A binder for this SET domain-containing protein from Bacteroidota faces a mixed chemical surface. Aromatic side chains lie among charged ones, across helices, strands and loops, so the binder must cover nonpolar patches without stranding polar groups. The structures and binding effects described here all come from prediction rather than measurement.

The target sequence is: MLYVKKSKLPKAGKGLFTDTEIQKGEIVCEYEGEKVTWKECLRRNENQEGKGGYYFHITDRNCIDAQHTLWALGRYANDAGGTSKVVGLKNNAKYEVIKNKPYIVAIKKINANEEIFVSYGKAYWDAMMED

The starting binder, 85 residues long, is: SRRERLAERFRRLMQEVKKYRPPGPIPLFFLFLLGPKAPDIKGYRKGVKIAERILSENKKISEEKREELLRELRETLEELEEEEQ

Here is the predicted structure of the unmutated complex.
Amino acid sequence: MLYVKKSKLPKAGKGLFTDTEIQKGEIVCEYEGEKVTWKECLRRNENQEGKGGYYFHITDRNCIDAQHTLWALGRYANDAGGTSKVVGLKNNAKYEVIKNKPYIVAIKKINANEEIFVSYGKAYWDAMMED
Amino acid sequence: SRRERLAERFRRLMQEVKKYRPPGPIPLFFLFLLGPKAPDIKGYRKGVKIAERILSENKKISEEKREELLRELRETLEELEEEEQ
């Protein structure tokens, strides 16, 4: 079972955790949220109605906005390789689109009560940094 | 205007780059680059650097396609810098 509590990464807010062991290759969860179009994501971002990076593009007609869907577990997974690094904490999952749905999938065994960490990609963090 | 045409060309090139992104959340600045408002010249430079990162990290893009997109982005940036003067 997955649960949410304060992340082990400093200043990362909440994180996603498992109370059971997850094997390499197992689906951790779906990245759930409000189903929207790409055009709607662009419109929302232009108006800055949401401040978080919770948009997930699958196709132009199938995007997820998890900004306000606080019940959705996938939005809480942090990136251990981002700006808030801790020695010994490494990414253990990846995003994957399967049959037109976005998932978090384990890339190695995840022990009970470990935090789920997933790479957002280097470009994500470069885009978040102000130059 | 020339600036408007260059902005649209840049947006179109970034739409192609979007196809090579790994699955995952989209950074808000990348969304901004694809939206109707044009960034300033610093934003265009940042956009090219982001595109370079995306294309260099994608394992499926051919070297030929990567070089083509980067060339077009850099040429478009150069022309936008000329318009800034």

The binder meets the site with three helices and the loops between them. Each step modifies the running best, initially this starting design, and is compared with it.

The first substitution, F29L, seems in the prediction to hurt binding. Phe29, in the binder's second helix, only grazes the target's Ala127, and leucine does the same. Small rearrangements elsewhere add contacts with the target's Glu46 and Asp126, so the interface offers no clear explanation. The starting design stays.

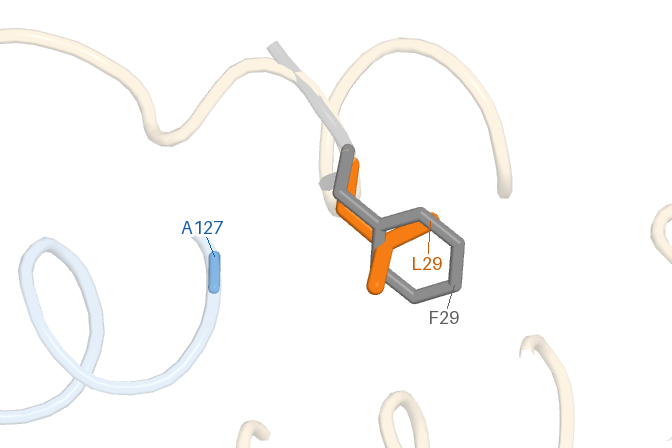
F29L beside the target's Ala127, with the old side chain in gray, the new one in orange and target residues in blue. Each close-up shows one of several predicted models, with close polar atoms joined by dashes; the discussion ignores those that don't recur across predictions.

With D40P, predicted binding weakens. Neither aspartate nor proline at this binder loop position makes a lasting contact with the target. Proline restricts the backbone and may disturb the loop, though that is only an inference. Asp40 is retained.

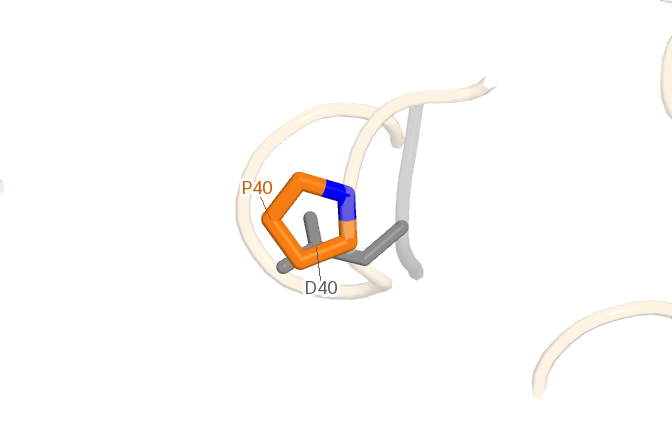
D40P, with no target residue near enough to be drawn.

The binder with K49I is predicted to underperform the running best. Position 49, in the third helix, has no stable target contact before or after, so contacts do not account for the result. Lysine may simply suit an exposed helix better than β-branched isoleucine, and it stays.

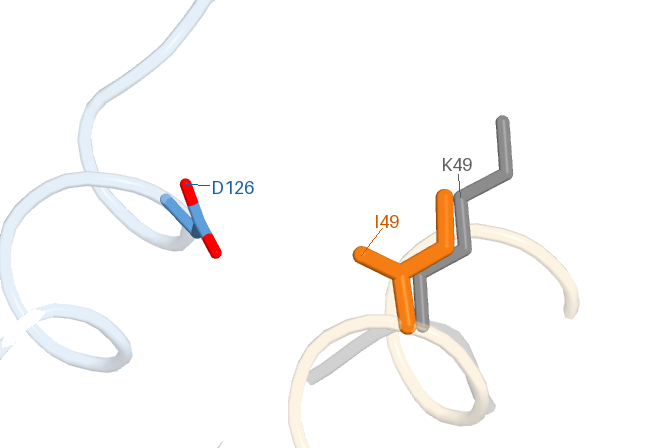
K49I, shown with the target's Asp126.

With L31R and P36L together, the binder is expected to bind much less tightly. In the running best, Leu31 of the second helix nestles against the target's Trp38, Leu42, Asn45 and Tyr55, while Pro36 in the following loop rests on the target's Glu46. The variant cannot be placed reliably on the target. Putting a charge into a largely nonpolar patch is a plausible cause, but the two effects cannot be separated, and both substitutions are dropped.

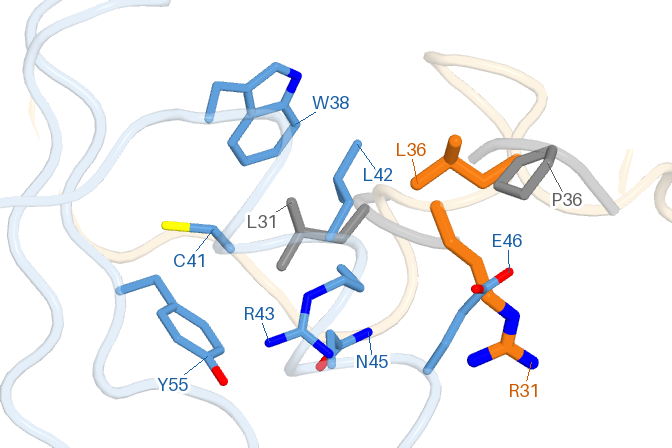
L31R and P36L among target residues including Trp38, Leu42, Asn45, Glu46 and Tyr55.

On its own, L31T pushes predicted binding sharply downward, and again no dependable bound arrangement emerges. Threonine is shorter and more polar than leucine, and probably cannot fill the space beside the target's Trp38, Leu42 and Tyr55. Both replacements tried here are consistent with a need for nonpolar bulk, and Leu31 remains.

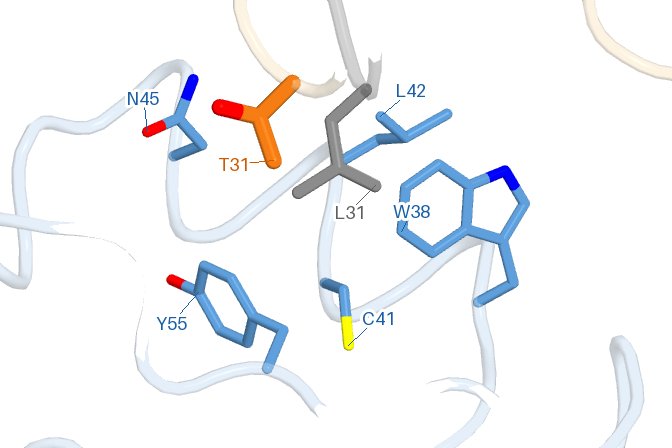
L31T with the target's Trp38, Cys41, Leu42, Asn45 and Tyr55.

P23M appears, by computation, to hurt binding badly. Pro23, in the loop after the binder's first helix, lies against the target's Phe56 and Tyr95. With methionine, the position of the whole binder becomes uncertain. Since methionine is also nonpolar, the likelier loss is proline's compact shape or its hold on the backbone. The proline is kept.

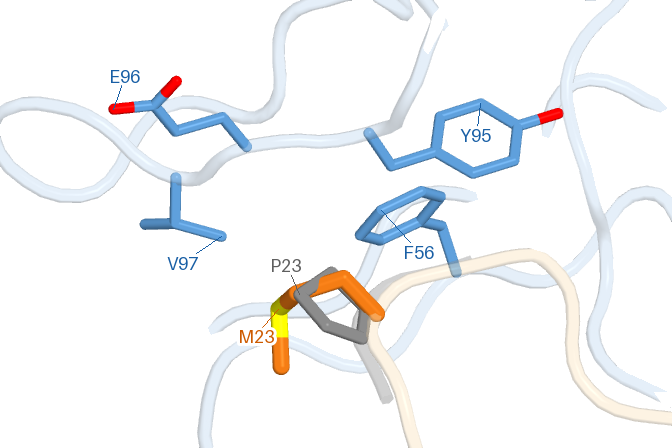
P23M near the target's Phe56, Tyr95, Glu96 and Val97.

With L28A, predicted binding improves. Leu28, at the start of the second helix, presses on the target's Lys51, Gly52, Gly53 and Tyr55. Alanine gives up those contacts but keeps the backbone hydrogen bond to the target's Asn45, and the binder's Pro27 now reaches the target's Met128. Leucine may have been crowding the site, a reminder that more contact need not mean a better fit. This variant becomes the running best.

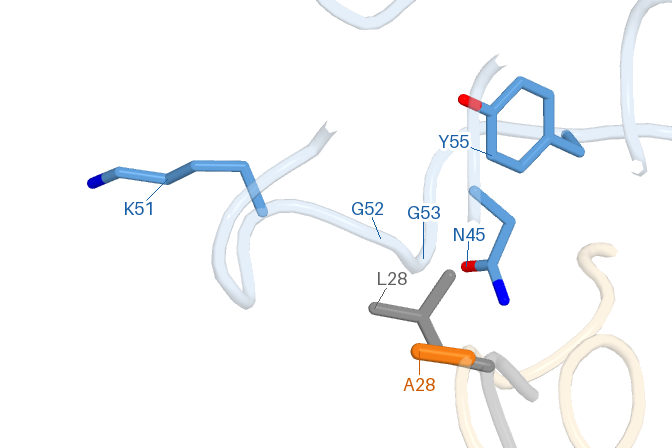
L28A beside the target's Asn45, Lys51, Gly52, Gly53 and Tyr55.

The binder with R53N and I54V falls short of the running best in the prediction. Both positions lie in the third helix. Asn53 still touches the target's Lys122 and Ala123, but replaces arginine's salt bridge to the target's Asp126 with a hydrogen bond. Val54, like isoleucine, meets Ala123. Farther away, the binder's Pro25 shifts from the target's Tyr120 and Tyr124 toward Tyr31 and Phe56. Losing the charge pair could explain the decline, but neither substitution is isolated, and neither is kept.

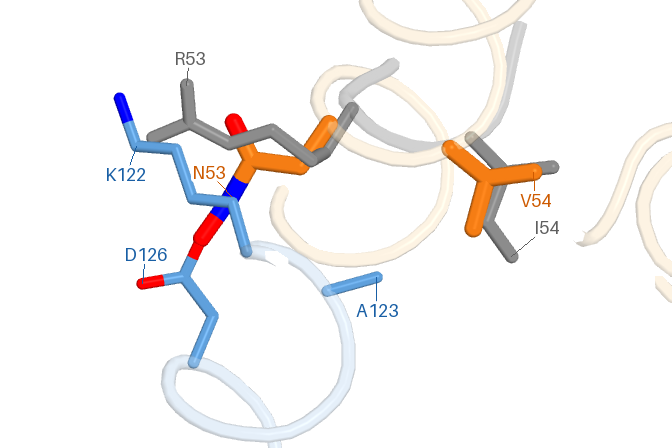
R53N and I54V facing the target's Lys122, Ala123 and Asp126.

With F32Q and E57R, the binder is expected to bind less tightly. Position 32, in the second helix, just brushes the target's Asn45 with either side chain. In the third helix, Glu57 lightly touches the target's Lys122 and Ala123, whereas arginine lies against Lys122. Bringing two positive charges together may be costly, although the lost phenylalanine could also matter. The pair is discarded.

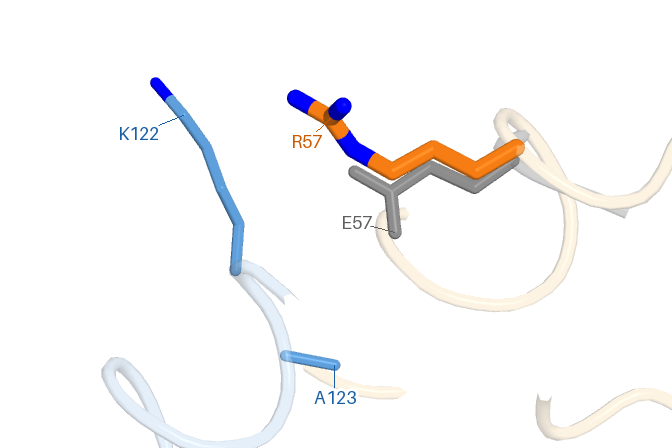
E57R next to the target's Lys122 and Ala123.

K18N drives predicted binding steeply downward. From the first helix, Lys18 lays its chain against the target's Trp38, hydrogen bonds to His57 and forms a salt bridge with Asp60. Short, neutral asparagine keeps only a faint touch on Trp38. Both reach and charge therefore seem valuable, and Lys18 stays.

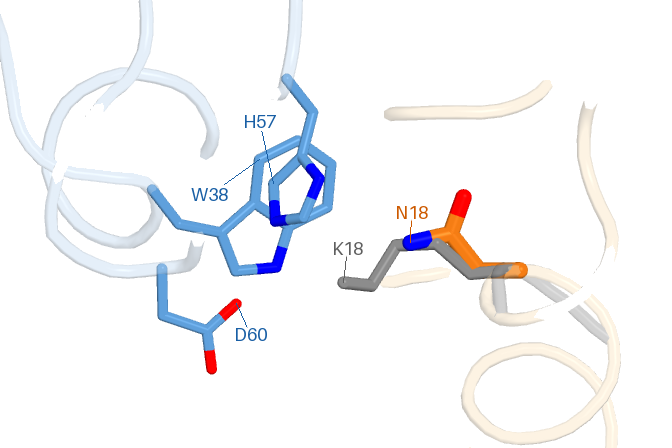
K18N with the target's Trp38, His57 and Asp60.

The pair P25Y and A28G seems, in the model, to hurt binding severely. Pro25, in the binder's first loop, contacts the target's Tyr95, Tyr120 and Tyr124. Tyrosine keeps these, adds the target's Tyr31 and Tyr54, and hydrogen bonds to Tyr31. Gly28 preserves the backbone bond to the target's Asn45. The binder's Gly24 gains a backbone bond to the target's His57, while Lys18 loses its own bond to that histidine. The contacts do not readily explain so large a decline. A bulky ring might strain the loop, or glycine might loosen the helix. Neither is carried forward.

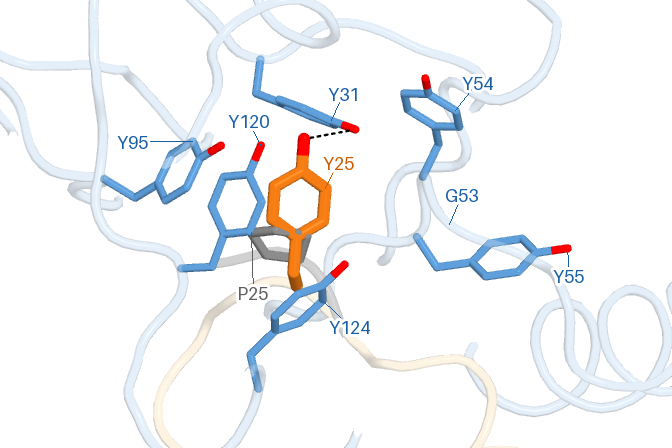
P25Y among target residues including Tyr31, Tyr54, Tyr95, Tyr120 and Tyr124.

With P25I and A28P, computed binding improves. Ile25 fits among the target's Tyr31, Phe56, Tyr95 and Tyr124, leaving Tyr120. Pro28 keeps the backbone bond to the target's Asn45 and adds contact with Gly52, Gly53 and Met128. The hydrogen bond to His57 passes from the binder's Lys18 to Gly24, but that also happens in the preceding step, so it cannot alone explain the gain. Isoleucine plausibly suits the aromatic cluster, and proline is often comfortable at the start of a helix. Credit belongs to the pair, and both enter the running best.

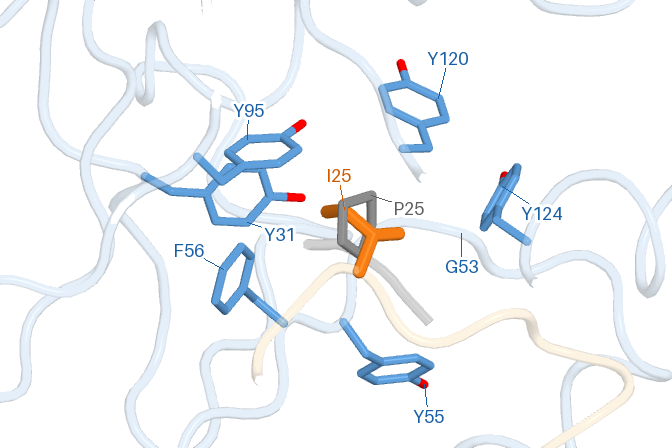
P25I among target residues including Tyr31, Phe56, Tyr95 and Tyr124.

The binder with K18N and R53K is predicted to trail the running best by a wide margin. Asn18 again loses the salt bridge to the target's Asp60 and most of the contact with Trp38. Lys53 preserves the salt bridge to the target's Asp126 but no longer lies against Lys122 and Ala123. The earlier result for K18N alone suggests that it could account for much of the loss, leaving the effect of R53K unresolved. Both are set aside.

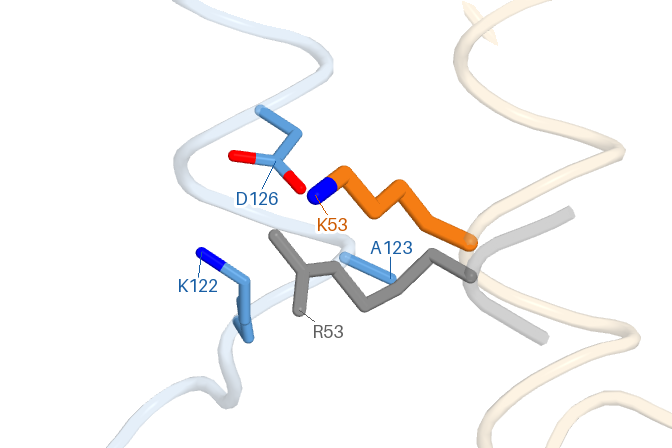
R53K with the target's Lys122, Ala123 and Asp126.

With G24E, the binder is expected to bind far less tightly. The backbone hydrogen bond from this loop position to the target's His57 survives, and the only contact lost is a distant one, between the binder's Ile50 and the target's Asp126. That hardly explains the result. The loop may need glycine's conformational freedom or lack room for a charged side chain, and Gly24 is retained.

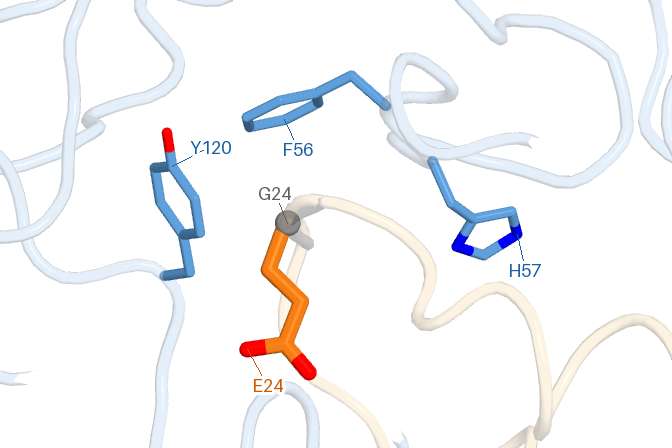
G24E near the target's Phe56, His57 and Tyr120.

L34F pushes predicted binding upward. Leu34, in the second helix, touches only the target's Trp38, while phenylalanine spans both Trp38 and Leu42. The broader ring probably covers more of the nonpolar patch on which the binder's Leu31 also rests. Phe34 joins the running best.

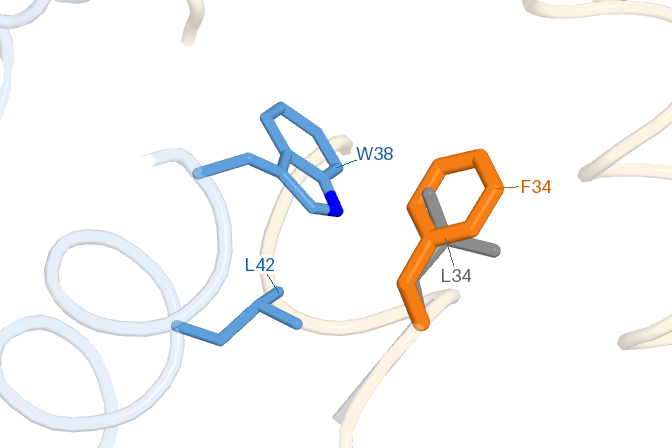
L34F against the target's Trp38 and Leu42.

Together, P27W and E57M seem in the prediction to hurt binding greatly. In the running best, the loop residue Pro27 sits against the target's Tyr124, Ala127 and Met128, while Glu57 only skims the target's Lys122. The variant yields no trustworthy placement. Tryptophan may be too large for the space that proline occupies, but a contribution from Met57 cannot be excluded, and neither is kept.

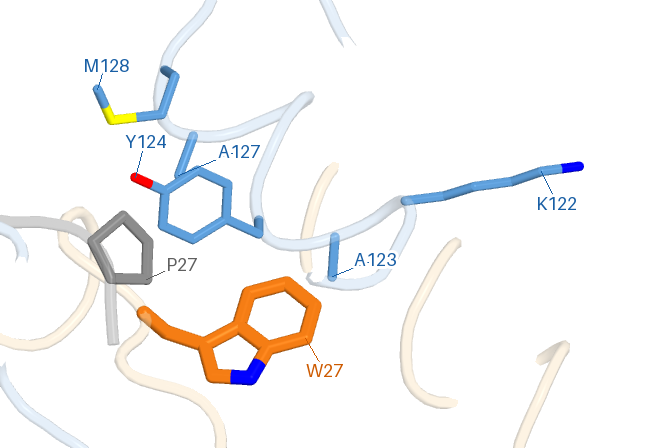
P27W, with the variant overlaid on the earlier design's pose, near the target's Tyr124, Ala127 and Met128.

The best design overall differs from the start by P25I, L28P and L34F. Its interface is modelled with confidence, and it is predicted to bind far better than the starting binder.

Its sequence is: SRRERLAERFRRLMQEVKKYRPPGIIPPFFLFLFGPKAPDIKGYRKGVKIAERILSENKKISEEKREELLRELRETLEELEEEEQ

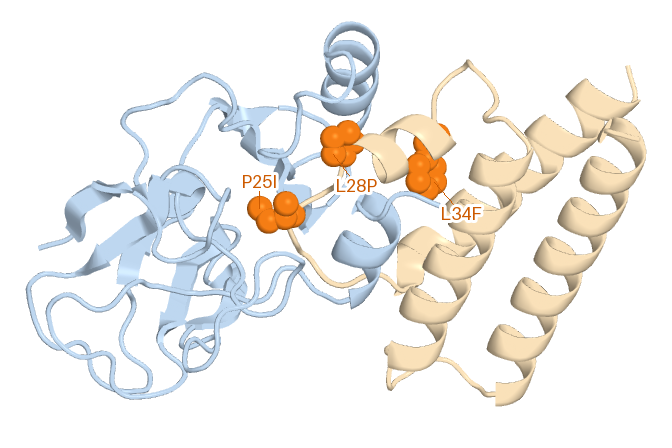
The whole final complex, with the target in pale blue, the binder in pale orange and side chains that differ from the start as orange spheres.

For this target, the predictions favor a closely fitted loop flanked by helices. In the binder's loop, they favor proline at 23 and glycine at 24, with the backbones of Gly24 and Ile26 bonded to the target's His57 and Tyr55. Isoleucine at 25 lies in the aromatic cluster, and Pro27 rests against the target's Tyr124, Ala127 and Met128. Position 28 does well with a compact residue, alanine or, alongside Ile25, proline.

On the binder's helices, the predictions favor nonpolar bulk at 31 and 34, leucine and phenylalanine respectively, over the target's Trp38 and Leu42. They also favor long, positive side chains that reach the target's aspartates: Lys18 for Asp60 and, less certainly, Arg53 for Asp126. They argue against polar residues at 31, a short neutral one at 18, methionine at 23 and glutamate at 24. Large aromatics at 25 and 27 are also suspect, though tried only in pairs. Even positions 29, 40 and 49, with little or no target contact, cannot be assumed free to change.